Biochemist: The target is the PTS system mannose/fructose/N-acetylgalactosamine-transporter subunit IIB, from the Terrabacteria group: MSIISARIDNRLLHGIVASQWTPTIAPQRVMVIDDHIANDPVLKSGMQMSKPPGTALSIINEETAYHNFSIHKYDGQKVFVITADPRIIRNLIEGGEPVHHLVVGGTTTPEEEDAVKVSNRAYVRACEKEVYRDISKSGTTIVVQYVPRDKEEPLSKFIDIES

The starting binder is this nanobody, numbered sequentially along its chain: QVQLQESGGGLVQAGGSLRLSCAASGSTSRINSMGWYRQAPGKQRELLASILRNGYIIYADSVKDRFTISRDNAKNTVYLQINSLKPEDTAVYYCNSRVITEELLRVEYWGQGTQVTVSS

Structure prediction before any mutation:
């Protein structure tokens, strides 16, 4: 098992993720999967400066992530995956990588009136409901939580991911 | 509990094409992905293409322009069309499937492989 936890966060590897979530999860590798950051050398170099002590850091695009898991590059490592896009988590699972626990931490504030607010920091868009449902039906536990000391709230409290 | 059987390999001249087939049987409803790998003598097995349950397709950069993966769900069969073949494409071609168990474990199944030999 490689992916021990995953997080949805529109700010990716930022303060609370680096200083609070990463030590709590205690991974060997933090993996940021984001096509924009991974393909911009300046933004990537900037995020590399946030590397938590004692961990490896990957900042890669989604095609690289899917390829690397397909060739078992991270087997035997404890990996914490961070992405802004739940479709990336679904594709990892659909490619055969189990994800036990997914935290919805932060999203942008959508313009769509039918988006569901799940916390002060996070929304689920209507187009994302099916994505979260697919992830949940694979066996992944999905919770809403900003920092580790917050009470975990099951995502199912806010949206129907079980039908 | 998935069985995979490859077919369609053989000897072909450089510039030629082959269509490889992989038929899955057994517990096929639980398959997360199916894909094609190859291994040349003395080389590591390499991913060529994979198709996920939701239809997303992954290609290795080295074959992206020449190989096409497709799927027939009614037959539980995945195909690899391999075009513009070169002698360096000579390898054993393997079908792979991946399943996530109810215990959230990754299990992989492999076919026996089919030889592709490209002569110049």
């Amino acid at each position: 098992m490689s992916i021990i936890s995953a997080r949805i966060d529109n700010r990716l590897l930022h303060g609370i993720v680096a200083s609070q979530w990463t030590p709590t999860i205690a991974p060997q590798r933090v993996m940021v999967i984001d096509d924009h950051i991974a393909n911009d050398p300046v933004l990537k170099s900037g995020m590399q400066m946030s590397k938590p002590p004692g961990t490896a850091l990957s900042i890669i695009n989604e095609e690289t992530a899917y390829h690397n898991f397909s060739i078992h590059k991270y087997d035997g490592q404890k990996v914490f995956v961070i992405t802004a896009d739940p479709r990336i988590i679904r594709n990892l699972i659909e490619g055969g990588e189990p994800v036990h626990h997914l935290v919805v931490g932060g999203t942008t504030t959508p313009e769509e009136e039918d988006a569901v607010k799940v916390s002060n920091r996070a929304y689920v868009r209507a187009c994302e409901k099916e994505v979260y449902r697919d992830i949940s039906k694979s066996g992944t536990t999905i919770v809403v939580q900003y920092v580790p000391r917050d009470k975990e709230e099951p995502l199912s409290k806010f949206i129907d991911i079980e039908s | 509990q998935v069985q995979l059987q490859e077919s369609g390999g053989g000897l072909v001249q450089a510039g030629g094409s082959l269509r490889l087939s992989c038929a899955a049987s057994g517990s096929t409803s639980r398959i997360n992905s199916m894909g094609w790998y190859r291994q040349a003598p003395g080389k590591q097995r390499e991913l060529l293409a994979s198709i996920l349950r939701n239809g997303y397709i992954i290609y290795a950069d080295s074959v992206k322009d020449r190989f096409t993966i497709s799927r027939d769900n009614a037959k539980n069969t995945v195909y690899l069309q391999i075009n513009s073949l070169k002698p360096e494409d000579t390898a054993v071609y393997y079908c792979n499937s991946r399943v996530i168990t109810e215990e959230l474990l990754r299990v992989e199944y492999w076919g026996q492989g089919t030889q592709v030999t490209v002569s110049s």

Structural biologist: Every structure and binding change here is a computed prediction, not a measurement.

Biochemist: With T28L in CDR1 and I100L in CDR3, is the nanobody predicted to hold onto the target as well as before?

Structural biologist: No, far less well, so both are dropped. L100 covers target I93, G96, E97 and P98 just as isoleucine does, and position 28 makes no lasting contact either way. Binder S33 and L52 lose touch with target G95, but neither mutation clearly explains that.

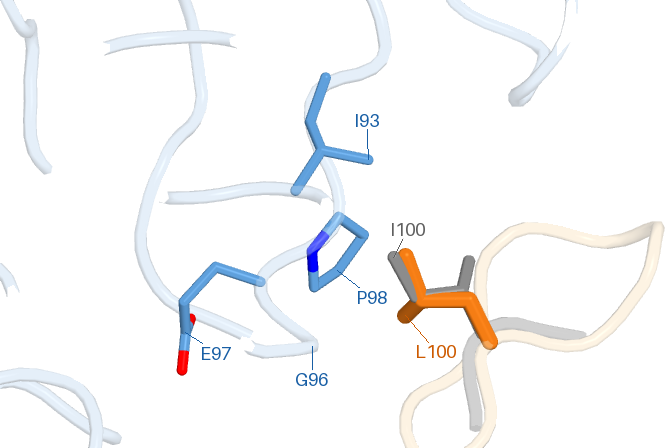
I100L beside target I93, G96, E97 and P98, with the old side chain gray, the new one orange and target residues blue. Dashes in these pictures mark polar contacts in a single prediction; some don't hold up in repeat predictions, and the text doesn't count them.

Biochemist: Suppose N54T in CDR2 and R106G in CDR3 are introduced. What happens?

Structural biologist: Predicted binding weakens sharply, with no reliable placement on the target. In the starting design, which stays, N54 hydrogen-bonds to target N91, and R106 forms salt bridges with target D75 and E97. This pair cannot show which change matters.

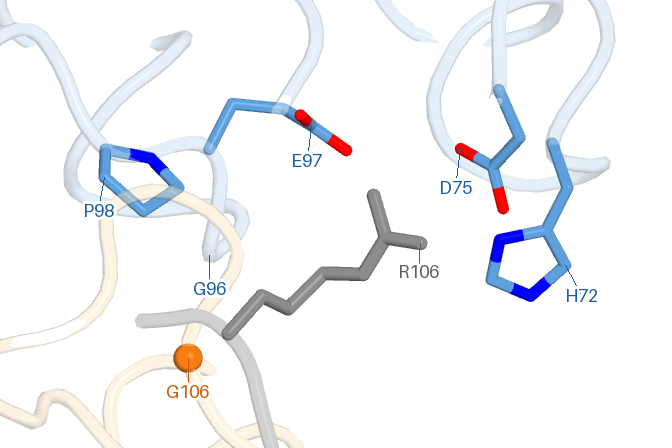
R106G, laid onto the earlier design's pose, near target H72, D75 and E97.

Biochemist: In what direction, if any, do L52H in CDR2 and E108Y in CDR3 move binding?

Structural biologist: Steeply downward in the prediction, and the pose is uncertain, so neither is kept. L52 normally rests against target N91, E94 and G95, while E108 hydrogen-bonds to target H72. Histidine may be too polar a replacement, though tyrosine could also be responsible.

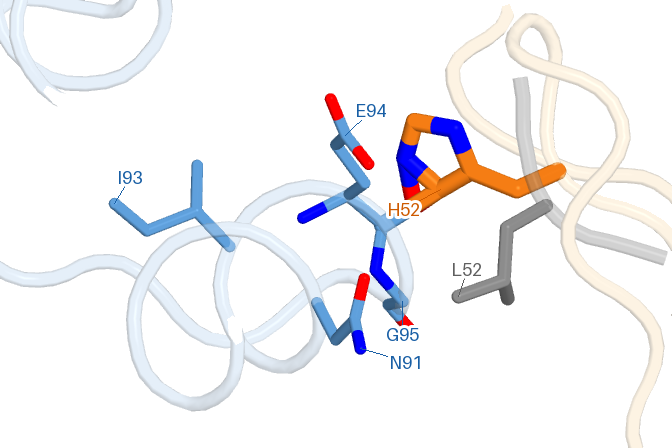
L52H with target N91, E94 and G95.

Biochemist: Do M34V in CDR1 and R98K in CDR3 improve binding, or are they a liability?

Structural biologist: They improve predicted binding, making this the best design so far. Arginine hydrogen-bonds to the backbone of target F69, S70 and G95 and pairs with target E97. Lysine keeps only the S70 bond among those, and lies against target H72 and G96. Position 34 has no stable contact before or after. Fewer polar bonds hardly explain a gain, and either mutation could be behind it.

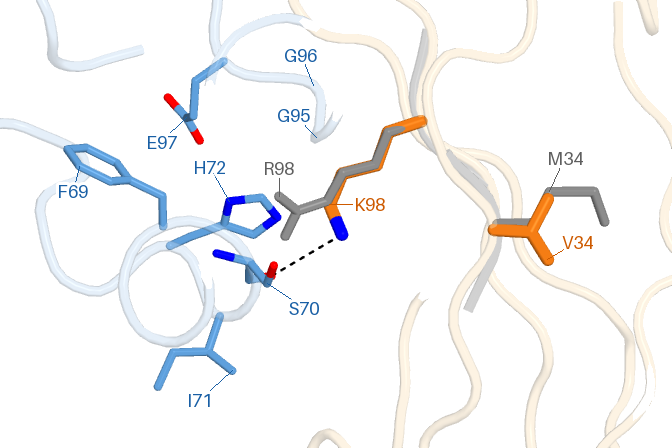
R98K and M34V, with target S70, H72, G96 and E97.

Biochemist: With L104F and L105P in CDR3, does it hold on as well?

Structural biologist: No, modelled binding is far weaker, without a trustworthy pose. We keep the leucines, L104 against target H100 and G139, and L105 against target M1. Proline restricts the backbone and might distort the loop, but it isn't tested alone.

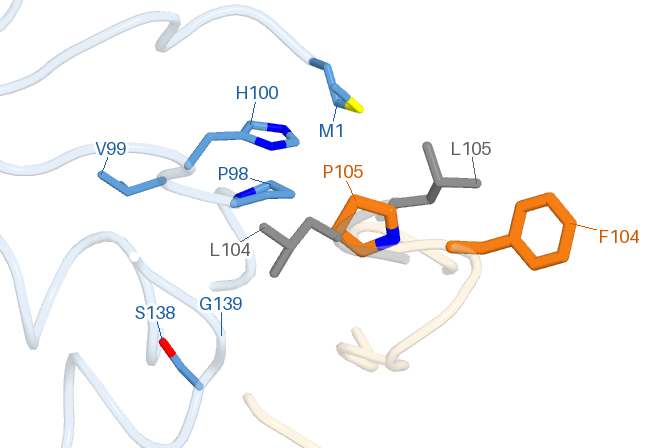
L104F and L105P, laid onto the earlier design's pose, near target M1, H100 and G139.

Biochemist: Suppose we add S33A in CDR1 and I57K in CDR2?

Structural biologist: Binding is expected to improve, and both carry forward. Alanine gives up serine's hydrogen bond to the backbone of target G95 but still sits against that residue, while binder N32 gains contact with target G96. A snug fit may matter more than the bond, although K57, despite having no persistent target contact, could contribute.

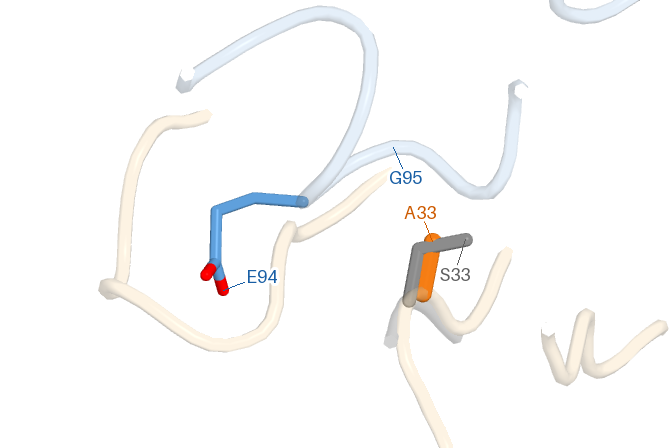
S33A beside target E94 and G95.

Biochemist: Which way do L52N and N54K, both in CDR2, move binding?

Structural biologist: Far downward, by prediction, with no convincing pose, so they are discarded. Both original residues touch target N91 and E94. Replacing a hydrophobic side chain and a short hydrogen-bonding one together plausibly disrupts that patch.

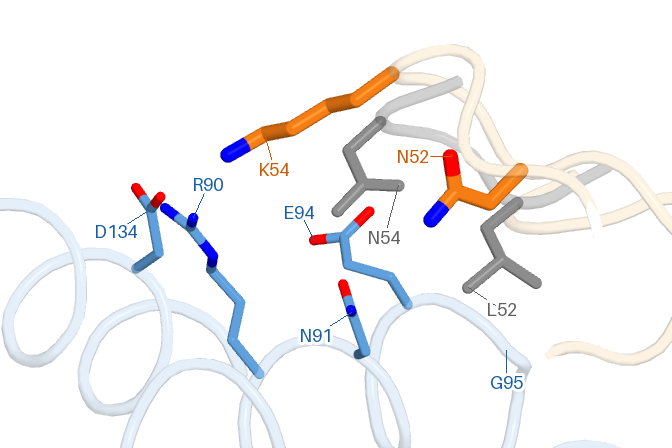
L52N and N54K, laid onto the earlier design's pose, near target N91, E94 and G95.

Biochemist: Are I58L in CDR2 and I100V in CDR3 a help or a liability?

Structural biologist: Neither; they are predicted to be neutral and aren't adopted. L58 preserves contact with target Y66 and H67. The shorter V100 no longer reaches target I93 or E97 but retains G96 and P98, which may be enough.

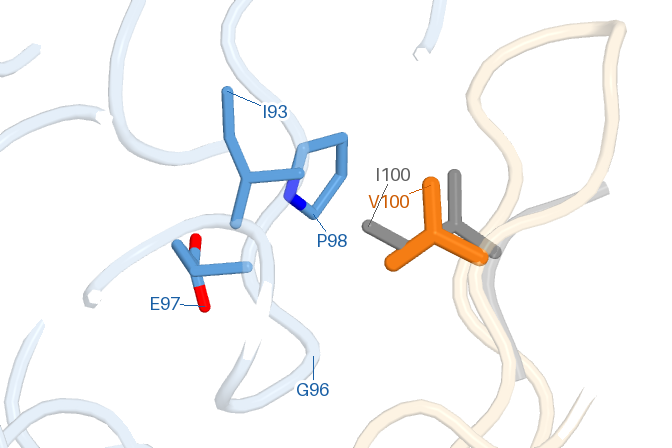
I100V with target I93, G96, E97 and P98.

Biochemist: Does the L52F candidate hold on as well as the best design so far?

Structural biologist: Yes, even better in the prediction, and it takes over. Phenylalanine keeps leucine's contacts with target N91, E94 and G95 and extends to target Y66, while binder Y56 now meets target N91. The broader ring probably fills the space between these helical residues more fully. This time, one mutation accounts for the gain.

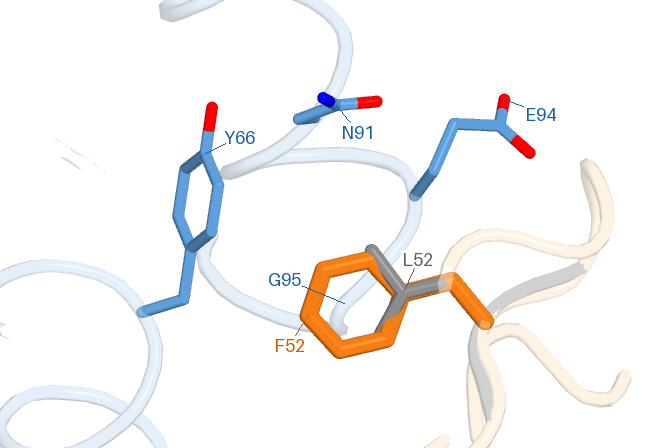
L52F among target Y66, N91, E94 and G95.

Biochemist: Suppose F52W and I100G come next. What happens?

Structural biologist: Predicted binding drops heavily, so we retain F52 and I100. Tryptophan touches the same four target residues as phenylalanine, but glycine abandons the target's I93 and G96 to P98 patch. That lost packing is a plausible cause. Binder R53 also loses packing against target E94, and crowding by tryptophan remains possible.

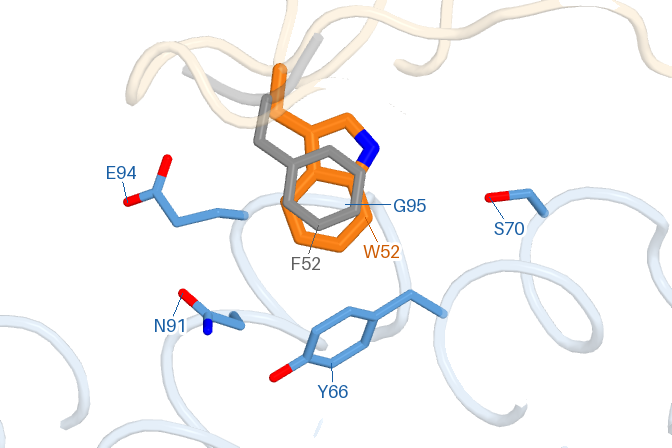
F52W among target Y66, N91, E94 and G95.

Biochemist: Where does L104W move binding?

Structural biologist: Computed binding stays about level, and leucine remains. Tryptophan adds target P98, V99 and T140 to the existing H100 and G139 contacts. Evidently there is room for a large ring, which casts more suspicion on proline in the earlier L104F and L105P pair.

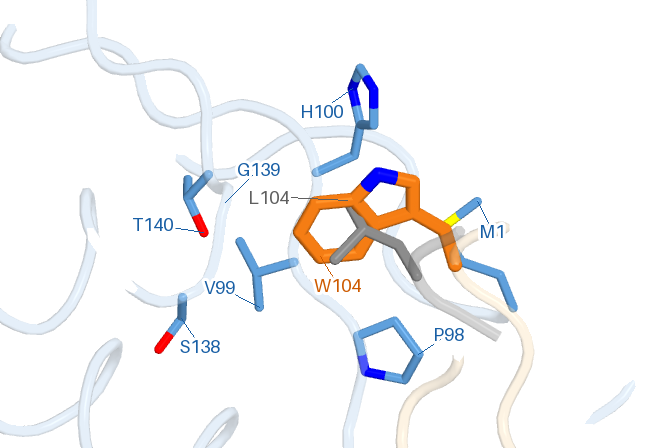
L104W near target P98, V99, H100, G139 and T140.

Biochemist: Is E108N an improvement or a liability?

Structural biologist: Neither, as modelled, so it isn't carried forward. Asparagine maintains the hydrogen bond to target H72 but loses the packing there, while binder K98 gains both with that histidine. The negative charge appears unnecessary.

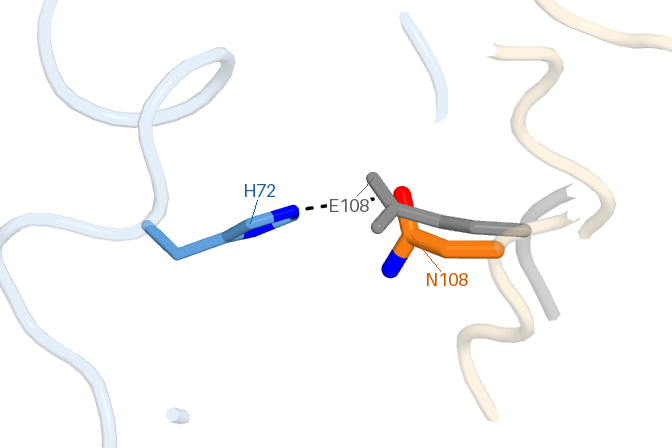
E108N beside target H72.

Biochemist: With R106G alone, does the nanobody hold on as well?

Structural biologist: Yes, it is predicted to hold about as well, though we keep arginine. The salt bridges to target D75 and E97 and the hydrogen bond to target H72 vanish, and glycine only grazes target G96 and P98. New hydrogen bonds, from binder Y56 to target E63 and from binder L104's backbone to target H100, may compensate. This makes N54T the likelier cause of the earlier loss, although the surrounding design has changed.

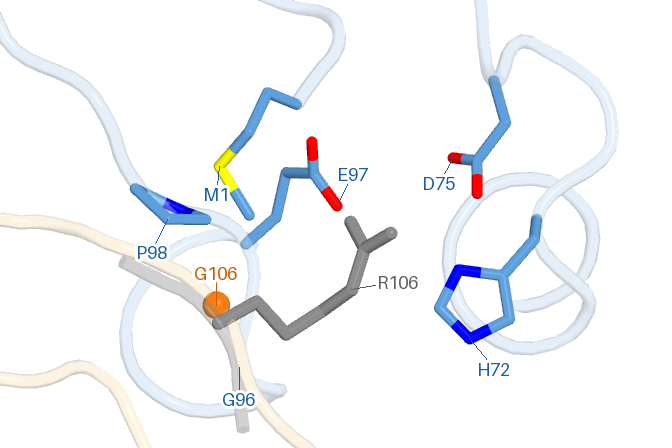
R106G near target H72, D75, G96, E97 and P98.

Biochemist: Suppose CDR2 receives F52S and Y56W?

Structural biologist: Binding would probably weaken, so the pair is set aside. Serine touches only target E94, giving up Y66, N91 and G95. W56 keeps tyrosine's contacts with target Y66 and N91 and adds a hydrogen bond to N91, apparently too little to offset the missing ring at 52.

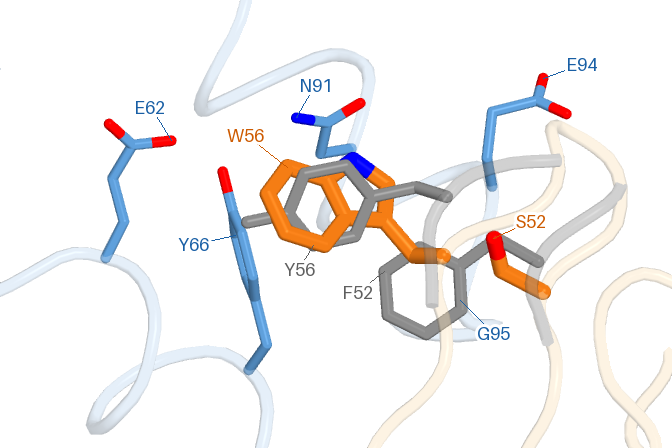
Y56W and F52S with target Y66, N91, E94 and G95.

Biochemist: In what direction does A33L take binding?

Structural biologist: Sharply downward in the model, so alanine stays. Leucine still touches target G95, but binder L47, Y56 and K98 lose their packing against target H67, N91 and S70, respectively. I infer that extra bulk here nudges the two surfaces out of fit.

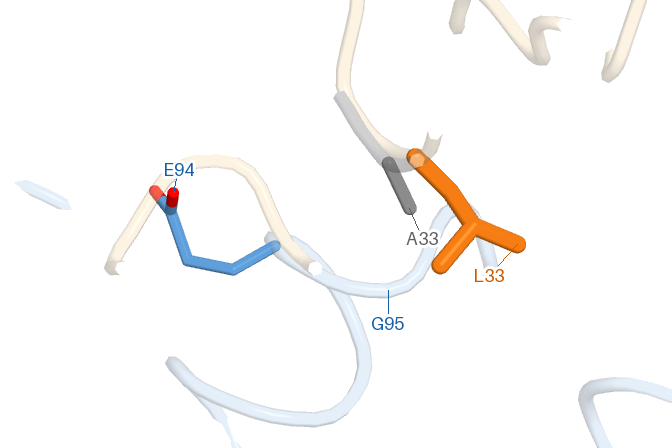
A33L beside target E94 and G95.

Biochemist: Does I100F help, or is it a liability?

Structural biologist: It is neutral in the prediction, and isoleucine is retained. The ring covers the same target residues, I93, G96, E97 and P98. With valine also tolerated, this site seems to accept several hydrophobic shapes, leaving the loss with T28L and I100L unexplained.

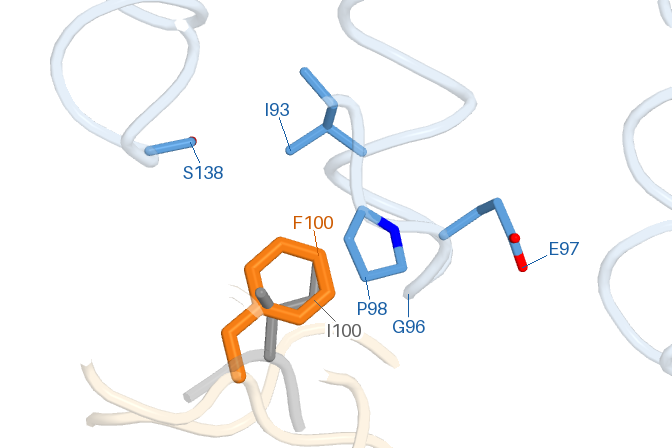
I100F against target I93, G96, E97 and P98.

Biochemist: With F52N and Y59D in CDR2, does it hold on as well?

Structural biologist: No, predicted binding is far poorer, and neither is kept. The nanobody adopts a different pose, with N52 hydrogen-bonding to the backbone of target S45 and touching target M49. Position 59 has no consistent contact in either design. Losing the ring may unseat the binder, though D59 could share responsibility.

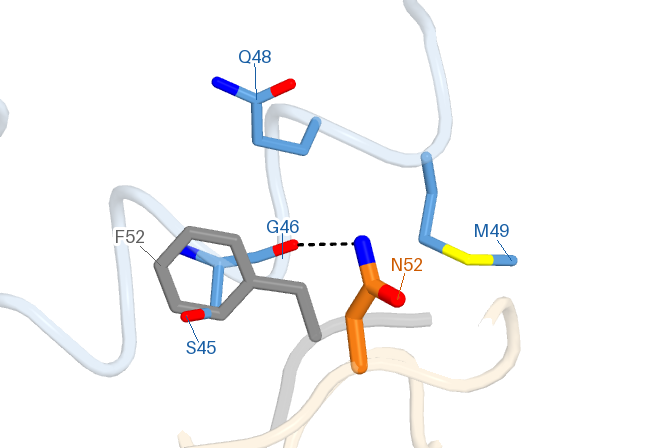
F52N, with the old binder laid onto the new pose, near target S45 and M49.

Biochemist: Which design comes out best overall?

Structural biologist: The one with S33A, M34V, L52F, I57K and R98K. It is predicted to bind far better than the start, with a confidently modelled interface: QVQLQESGGGLVQAGGSLRLSCAASGSTSRINAVGWYRQAPGKQRELLASIFRNGYKIYADSVKDRFTISRDNAKNTVYLQINSLKPEDTAVYYCNSKVITEELLRVEYWGQGTQVTVSS

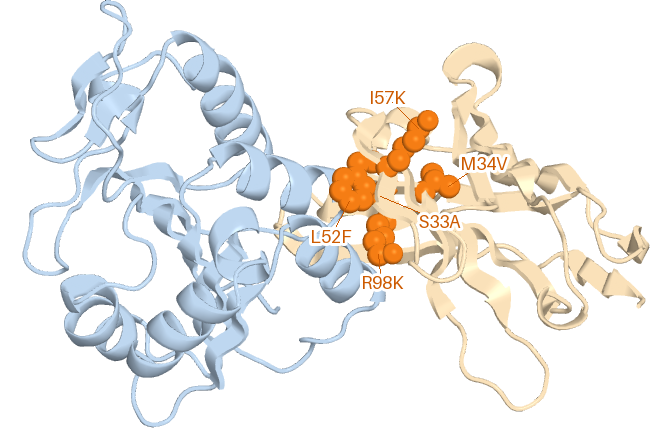
The whole final complex, target pale blue and binder pale orange, with side chains that differ from the start as orange spheres.

Biochemist: So what does this target want from a binder?

Structural biologist: The predictions favor close packing around the target's N91 to P98 stretch and its Y66 helix. On the binder, that means phenylalanine at 52 reaching both, a small residue at 33 against target G95, and a hydrophobic one at 100 over target G96 and P98. Binder K98 bonds to the backbone of target S70, and N54 to target N91, while Y56 and I58 cover target Y66.

Binder positions 104, 106 and 108 look more forgiving, with neither extra contacts at 104 nor salt bridges at 106 bringing a clear benefit. The clearest thing to avoid is bulk at 33. The predictions also disfavor small or polar residues at 52, replacing N54, glycine at 100 and proline at 105, though each of those warnings comes from paired mutations.